# Designing an antibody Fv against excisionase

The target was excisionase from Pseudomonadota: MSQILKYVLLKKHAEITGYSVGALEQKIDSGAWIEGIQWRKSPDGKRQINIEEYEKWVEGQPAAFSRKGKSSDANSNGRANE

The starting Fv, numbered sequentially along each chain, was: VH: QVELVQSGAEVKKPGESLKISCKGSGYDFTKHAIGWVRQAPGKGLEWMGIISPEYSYTRYSPSFQGQVTISADKSISTAYLQWSSLKASDTAMYYCARDRGQKKGNDFEYWGQGTLVTVSS VL: DIALTQPASVSGSPGQSITISCTGTSSDVLYGNYVSWYQQHPGKAPKLMIYEDNKRPSGVSNRFSGSKSGNTASLTISGLQAEDEADYYCSSLASGGNGRVFGGGTKLTVL

Structure prediction before any mutation:
Amino acid sequence: MSQILKYVLLKKHAEITGYSVGALEQKIDSGAWIEGIQWRKSPDGKRQINIEEYEKWVEGQPAAFSRKGKSSDANSNGRANE
Amino acid sequence: QVELVQSGAEVKKPGESLKISCKGSGYDFTKHAIGWVRQAPGKGLEWMGIISPEYSYTRYSPSFQGQVTISADKSISTAYLQWSSLKASDTAMYYCARDRGQKKGNDFEYWGQGTLVTVSS
Amino acid sequence: DIALTQPASVSGSPGQSITISCTGTSSDVLYGNYVSWYQQHPGKAPKLMIYEDNKRPSGVSNRFSGSKSGNTASLTISGLQAEDEADYYCSSLASGGNGRVFGGGTKLTVL
Repeated sequence: MSQILKYVLLKKHAEITGYSVGALEQKIDSGAWIEGIQWRKSPDGKRQINIEEYEKWVEGQPAAFSRKGKSSDANSNGRANE
Repeated sequence: QVELVQSGAEVKKPGESLKISCKGSGYDFTKHAIGWVRQAPGKGLEWMGIISPEYSYTRYSPSFQGQVTISADKSISTAYLQWSSLKASDTAMYYCARDRGQKKGNDFEYWGQGTLVTVSS
Repeated sequence: DIALTQPASVSGSPGQSITISCTGTSSDVLYGNYVSWYQQHPGKAPKLMIYEDNKRPSGVSNRFSGSKSGNTASLTISGLQAEDEADYYCSSLASGGNGRVFGGGTKLTVL
């Protein structure tokens, strides 16, 4: 139906997904997750994960149809062969 | 030393394709996002989109979704911005920029020198 | 999505302080949303001056300071110098997962 929450703290997200908190922090710290997309800070300075964007990230963006030199996108949900 | 070097200025006609580049050096290319910012002549900055090379994740501003393609080639540490069919309204300066990365967020601390794209009949 | 309003221009004399405002155009868009500021001289790439409302990157003079109250962020430049004459842009996160937005820019003239 409707979602209850759009954002959760890293610790709760780790609990639900099975990632360690350190693994989530590394995705943020490396730039693999982009501020304003998969995560942001709440007014109290805590890092929050956007649940919808996490799910999109898990499914990935498919490699470009023509593939070749255009894009080497993640293959989390499909046809990333180049 | 972190550096972003963009391809040279382009003069094109409407309907032509174009792919401009942004080569990063002095850092691990796969550990930072590269964003693209447009600045039309005499106008302000516009966030176009961003790519995260480690997972090949790309996100566009709603205003630019379907208008351009952002891509990267990790093997040569290069990000790209591409048009399939240029319009005169695409005339602008285009900047690539790297986020602050590790623990710091996606504010753009390092910028390329810009690529001027001129599209005229 | 969110829009950030800045005055088109401001001016000040050498040695004075000036403040450039950045206001969200709807609701409390900047409340709880970090603001950054960029300086751009003509023909040059922008330079990050302030991030997370009030923090300075390494190499940015402490004459530049940022603050935020409610839905308005401010960049204050003290001890104005001729080299401060530039365009200034605020930036913040767009709604949802739509990345970032920039304010319309403010031209600072040092008289």

All structures and binding effects here are computed predictions that only experiments could confirm.

## CDR-H2, CDR-H3 and CDR-L3

We began with heavy Glu54→Phe, Tyr57→Val and Asp99→Arg. Glu54 had grazed target Ser30, Tyr57 had rested against target Ile34, Ile37 and Gln38, and Asp99 had no regular partner. This variant was predicted to bind worse. No reliable pose emerged, so the lost aromatic ring was only one suspect.

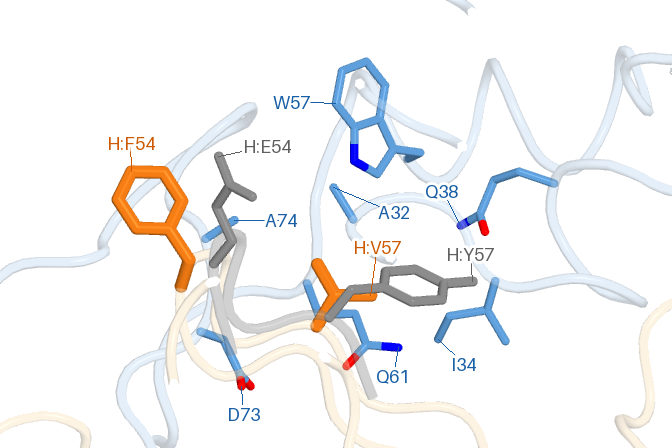
Heavy Tyr57→Val and Glu54→Phe are overlaid on the earlier pose, with old side chains gray, new ones orange, and target residues including Ile34 and Gln38 blue. These views use one predicted model apiece and draw its polar contacts as dashes; only those that persist from model to model count as bonds in the text.

The next step combined heavy Lys103→Arg with light Leu93→Tyr and Gly97→Ser. Lys103 had touched target Asp29, Leu93 had sat against target Gly36 and Arg40, and Gly97 had skimmed target Gly36, Ile37 and Glu53. The result was inferior by the score. It could not be placed confidently, leaving the cause open.

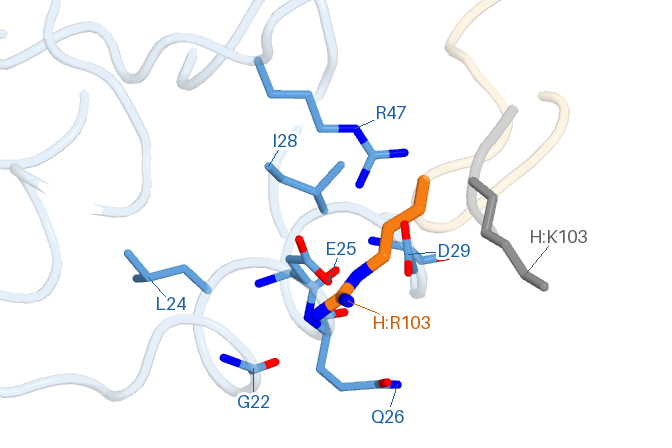
Heavy Lys103→Arg is overlaid on the earlier pose near target Glu25, Asp29 and Arg47.

What about heavy Lys103→Arg alone, beside target Asp29? Predicted binding hardly changed, and the starting design remained the current lead. In a shifted pose, arginine formed a salt bridge with Asp29 but approached target Arg47, so attraction and repulsion may have cancelled.

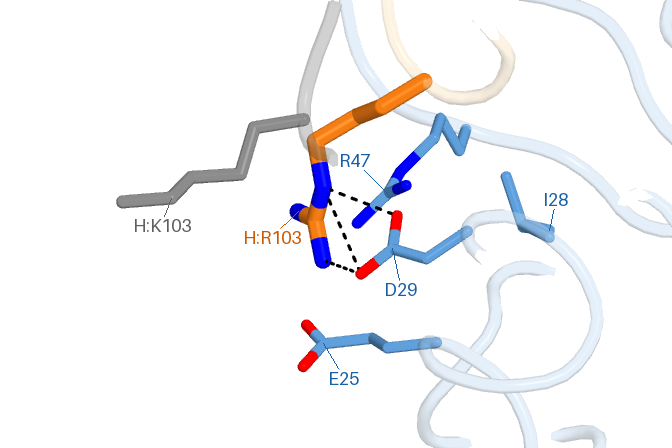
Heavy Lys103→Arg is shown with target Glu25, Ile28, Asp29 and Arg47.

Heavy Thr58→Lys changed a residue with no lasting target contact. It came out about level by the score and was not kept. The pose moved, but lysine only brushed target Ser71, Asp73, Arg79 and Ala80, probably too lightly to matter.

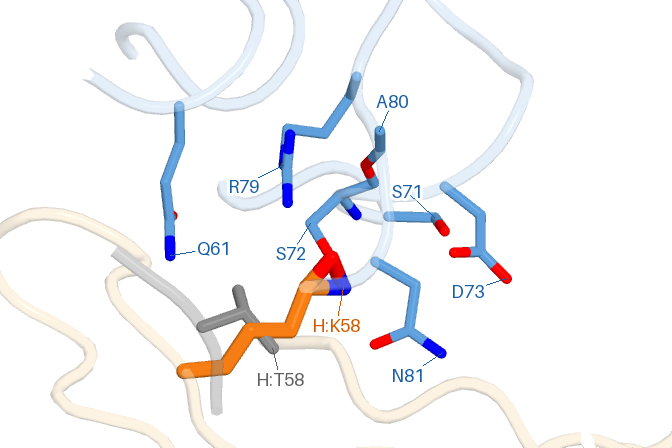
Heavy Thr58→Lys is shown near target Ser71, Asp73, Arg79 and Ala80.

## Around target Gly31 and Ala32

Then came heavy Ser52→Thr and Tyr55→Val with light Glu52→Ala. The serine had hydrogen-bonded to the backbone of target Gly31 and touched target Ile34, the tyrosine had covered target Ala32, and the glutamate had paired with target Lys41. Together, the mutations were predicted to diminish binding. No dependable pose was found, and disturbing any of those contacts could have been responsible.

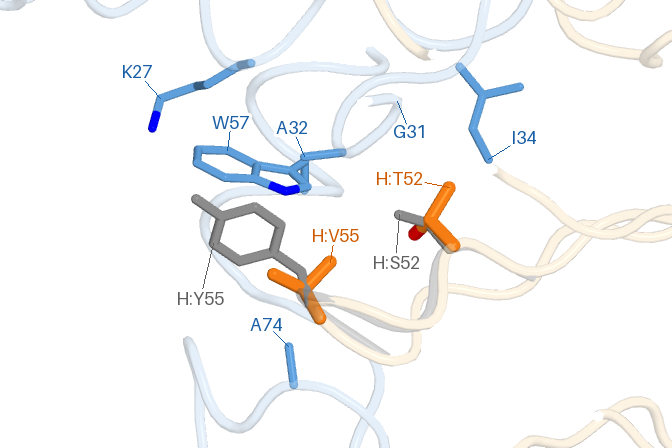
Heavy Tyr55→Val and Ser52→Thr are overlaid on the earlier pose beside target Gly31, Ala32 and Ile34.

Another step brought heavy Thr30→Gly, Tyr55→Asn and Lys103→Arg. Thr30 had lacked a steady contact, while Tyr55 and Lys103 had met target Ala32 and Asp29, respectively. This design was predicted to bind better and became the current lead.

As the pose shifted, Gly30 grazed target Ser30, and Asn55 hydrogen-bonded to the backbone of target Ala32 and touched target Asn77. Arg103 formed salt bridges with target Glu25 and Asp29, though still near target Arg47. Heavy Lys31, Glu54 and Tyr60 also gained contacts, while heavy Tyr57 left target Ile37 and heavy Gln102 left target Asp29. A small amide plausibly suited the exposed backbone, but no single mutation could take the credit.

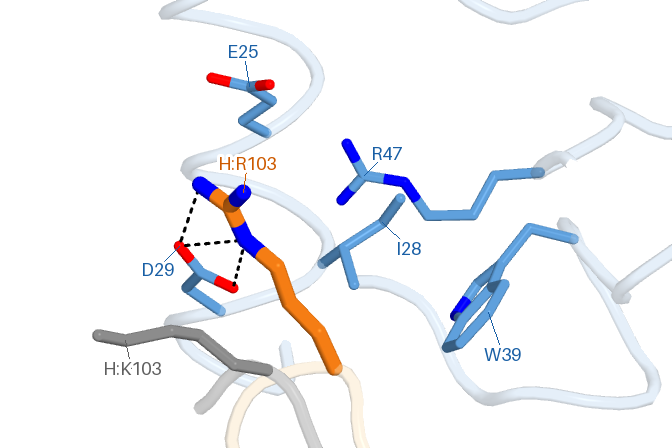
Heavy Lys103→Arg is shown among target Glu25, Asp29, Trp39 and Arg47.

## Along CDR-H2 and across to CDR-L3

On this new lead, heavy Thr58→Leu replaced the threonine that had no steady partner. The variant was inferior by the score. It gave no trustworthy pose, and the contacts did not explain the decline.

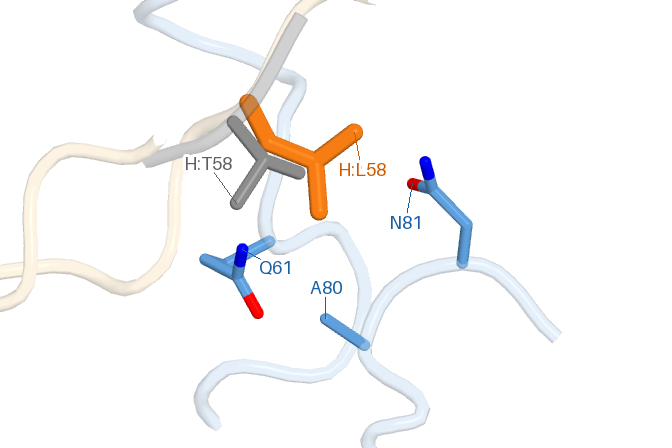
Heavy Thr58→Leu is shown near target Gln61, Ala80 and Asn81.

Heavy Ser52→Leu changed the serine beside target Gly31 and Ile34. Predicted binding was far worse, and the pose was uncertain. Leucine lacks serine's hydrogen-bonding hydroxyl, and its bulk probably crowded the target backbone.

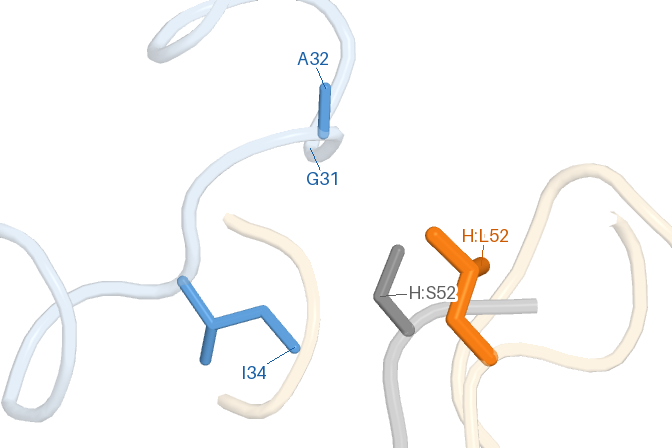
Heavy Ser52→Leu is shown with target Gly31, Ala32 and Ile34.

Light Leu93→Val shortened the side chain lying against target Gly36 and Arg40. This was predicted to diminish binding sharply. Without a reliable pose we could only infer that valine, shorter and branched nearer the backbone, filled the space poorly.

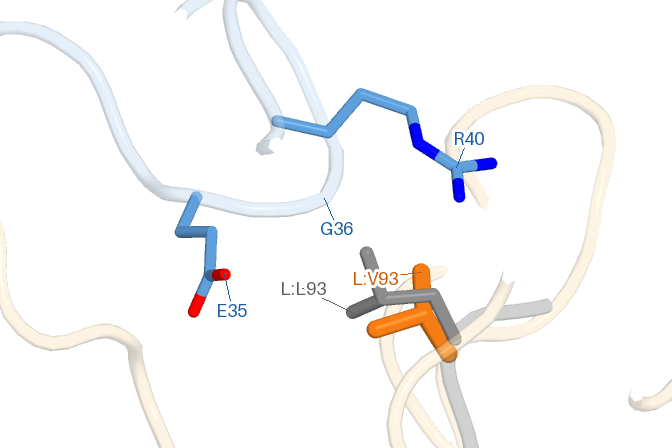
Light Leu93→Val is shown with target Glu35, Gly36 and Arg40.

Heavy Thr58→Lys then came up again, with the threonine still making no regular contact. The mutation was predicted to boost binding and joined the current lead. Lys58 hydrogen-bonded to target Gln61 through its own backbone, so the side chain probably acted indirectly. Since it had been neutral in the starting design, the benefit seemed to depend on the mutations adopted in between.

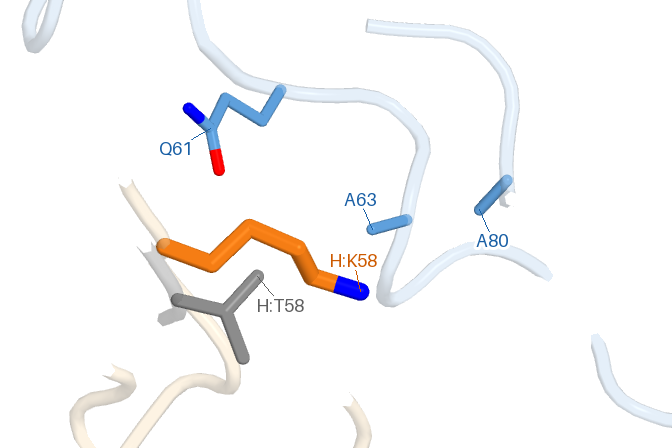
Heavy Thr58→Lys is shown near target Gln61, Ala63 and Ala80.

## The rim and the target Asp29 patch

Next were heavy Gly30→Asn with light Gly32→Tyr and Gly96→Lys. These glycines had made only glancing contacts: Gly30 with target Ser30 and Gly31, Gly32 with target Pro43, and Gly96 with target Tyr7, Gly36, Arg40 and Asn50. By the score, the combination was far inferior. No convincing pose remained, perhaps because at least one site needed glycine's small size or flexibility.

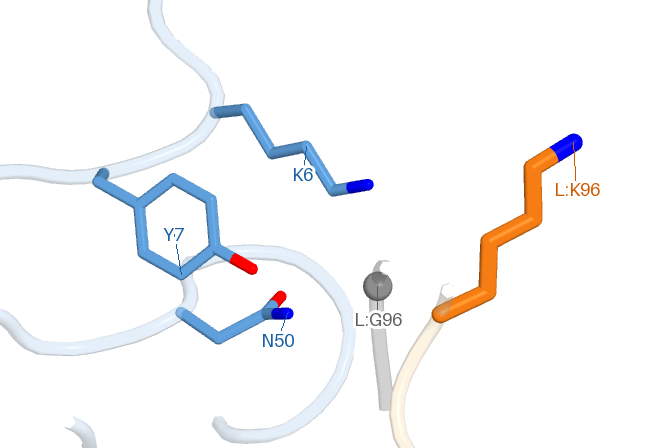
Light Gly96→Lys is shown with target Lys6, Tyr7 and Asn50.

Heavy Arg103→Lys and Gly105→Val arrived with light Gly96→Ser. Arg103 had paired with target Asp29, Gly105 had brushed target Glu35, and Gly96 had the faint contacts just described. The variant was predicted to bind worse. Ser96 gained a hydrogen bond to target Asn50, but Lys103 lacked the salt bridge and Val105 found no steady partner. The altered pose also cost heavy Lys58 its bond to target Gln61. These losses apparently outweighed the gains, which included contacts with target Asn77.

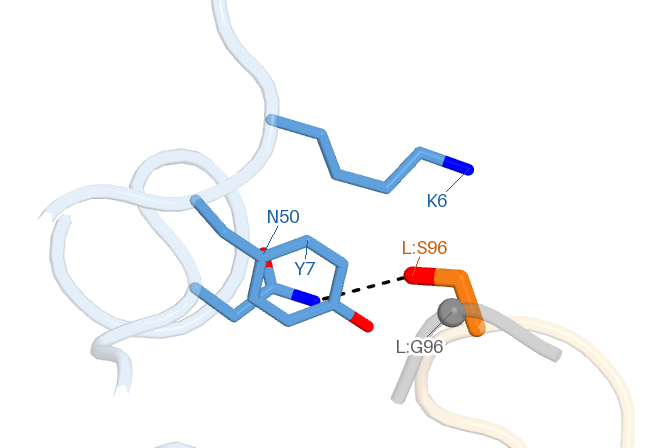
Light Gly96→Ser is shown with target Lys6, Tyr7 and Asn50.

We moved to heavy Glu54→Arg, Asn55→Phe and Arg103→Lys. Glu54 and Asn55 had engaged target Ala32, and Arg103 target Asp29. This set was predicted to diminish binding. In the shifted complex, Arg54 only grazed target Ser30, Phe55 lay across target Ser30, Gly31 and Ala32, and Lys103 touched Asp29 without a salt bridge. The added packing probably failed to repay the lost salt bridge and Asn55's hydrogen bond.

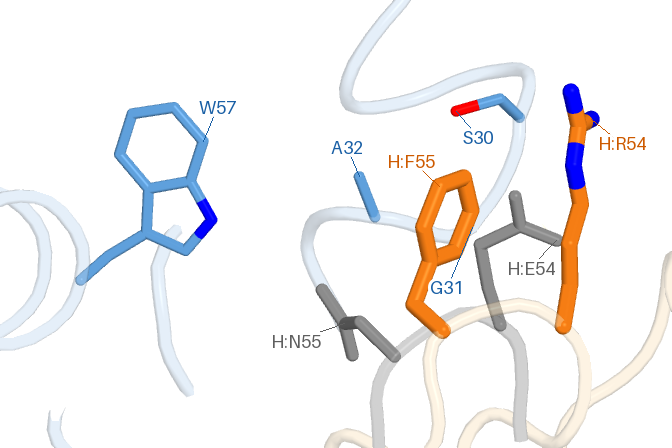
Heavy Asn55→Phe and Glu54→Arg are shown with target Ser30, Gly31 and Ala32.

## Around target Ile34 and Glu35

The following step made heavy Tyr57→Asn, Gln102→Tyr and Asn106→Lys. Tyr57 had leaned on target Trp57 and Gln61, Gln102 on target Ile28 and Trp39, and Asn106 had hydrogen-bonded to target Glu35. The design was predicted to bind far worse and had no clear pose. Lost aromatic packing or disruption around Glu35 might have explained it, but the effects could not be separated.

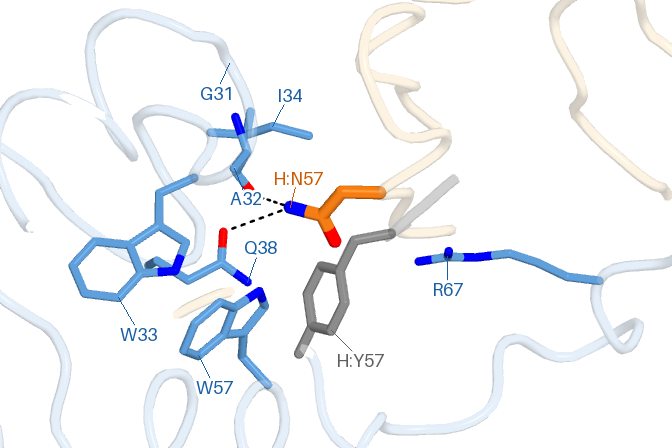
Heavy Tyr57→Asn is shown near target Ala32, Ile34, Gln38 and Trp57.

Heavy Ile50→Leu exchanged isomers against target Ile34. It proved far inferior by the score, with no dependable pose. Because size and hydrophobicity were nearly unchanged, side-chain shape was the likely issue.

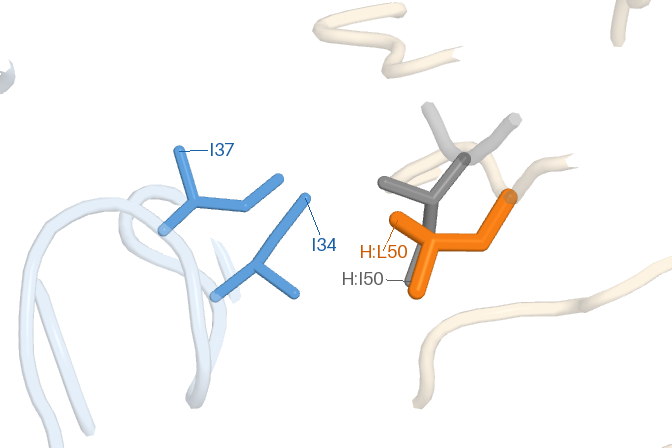
Heavy Ile50→Leu is shown with target Ile34 and Ile37.

## CDR-L2 and CDR-H2

Light Asp53→Val altered a CDR-L2 residue with no consistent target contact. It was predicted to boost binding greatly, and this variant became the current lead.

Valine had no steady contact either, but the pose changed. Heavy Gln102 gained a hydrogen bond to the backbone of target Asp29, while the backbones of heavy Arg103 and Gly105 bonded to target Lys41 and Glu35, respectively. Light Asn33 lost its bond to target Arg40, and light Glu52 its salt bridge with target Lys41. Removing the charge may have let CDR-H3 settle more closely, though the contacts did not reveal how.

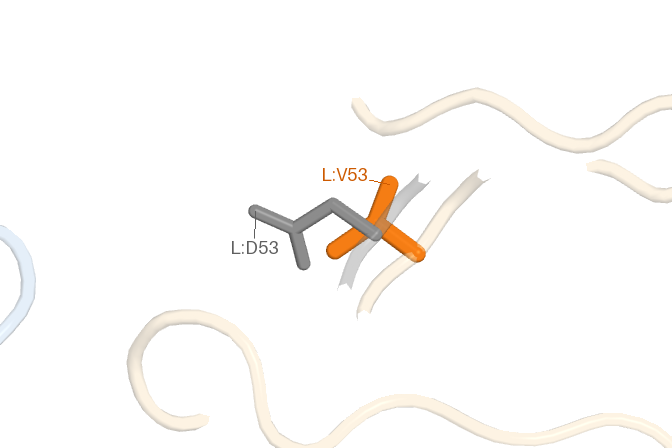
Light Asp53→Val is shown with no target residue close enough to draw.

Heavy Tyr57→Asn, now alone, replaced the ring resting on target Gln38, Trp57 and Gln61. It was inferior by the score. In a shifted pose, asparagine hydrogen-bonded to target Gln38 and the backbone of target Ala32, and light Ala94 and Gly96 gained backbone bonds to target Arg40. The ring's broad packing was apparently worth more than these additions.

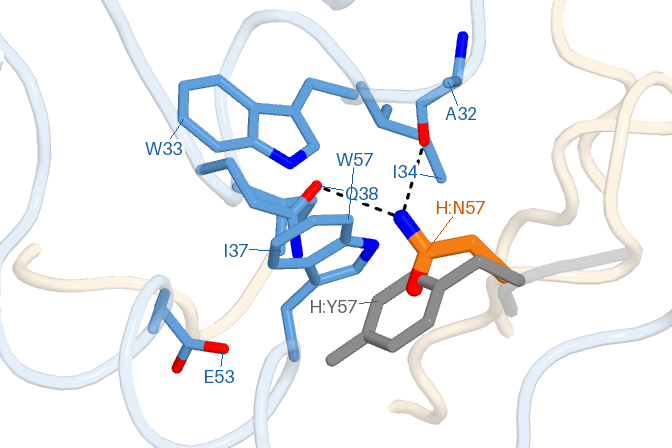
Heavy Tyr57→Asn is shown with target Ala32, Gln38 and Trp57.

## The whole interface

The best design carried heavy Thr30→Gly, Tyr55→Asn, Thr58→Lys and Lys103→Arg with light Asp53→Val. It had a confidently modelled interface and was predicted to bind far better than the start.

Its sequence was: VH: QVELVQSGAEVKKPGESLKISCKGSGYDFGKHAIGWVRQAPGKGLEWMGIISPENSYKRYSPSFQGQVTISADKSISTAYLQWSSLKASDTAMYYCARDRGQRKGNDFEYWGQGTLVTVSS VL: DIALTQPASVSGSPGQSITISCTGTSSDVLYGNYVSWYQQHPGKAPKLMIYEVNKRPSGVSNRFSGSKSGNTASLTISGLQAEDEADYYCSSLASGGNGRVFGGGTKLTVL

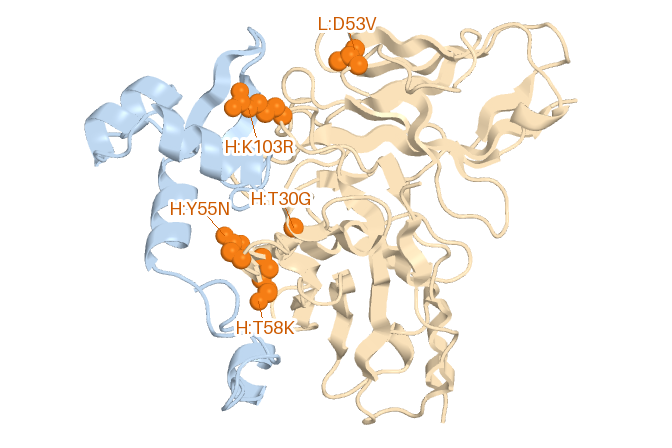
The final complex shows the target in pale blue, the binder in pale orange, and side chains that differ from the start as orange spheres.

So what did this target want? The predictions favored closely fitted hydrophobic side chains: heavy Ile50 against target Ile34 and Ile37, light Leu93 against target Gly36 and Arg40, and aromatic heavy Tyr57 against target Gln38, Trp57 and Gln61. They favored small polar residues facing exposed backbone, with heavy Ser52, Asn55 and Asn106 bonding to target Gly31, Ala32 and Glu35, respectively. Heavy Arg103 and Arg59 paired with target Asp29 and Glu53, and light Tyr34 engaged target Glu35 and Lys41, although Arg103 was neutral alone and the other two were never varied.

The predictions also favored heavy Lys58, in the appropriate background, and light Val53, both probably through indirect effects. They argued against reshaping heavy Ile50, shortening light Leu93, putting leucine at heavy position 52 or 58, enlarging several rim glycines at once, or trading the heavy Tyr57 ring for extra hydrogen bonds.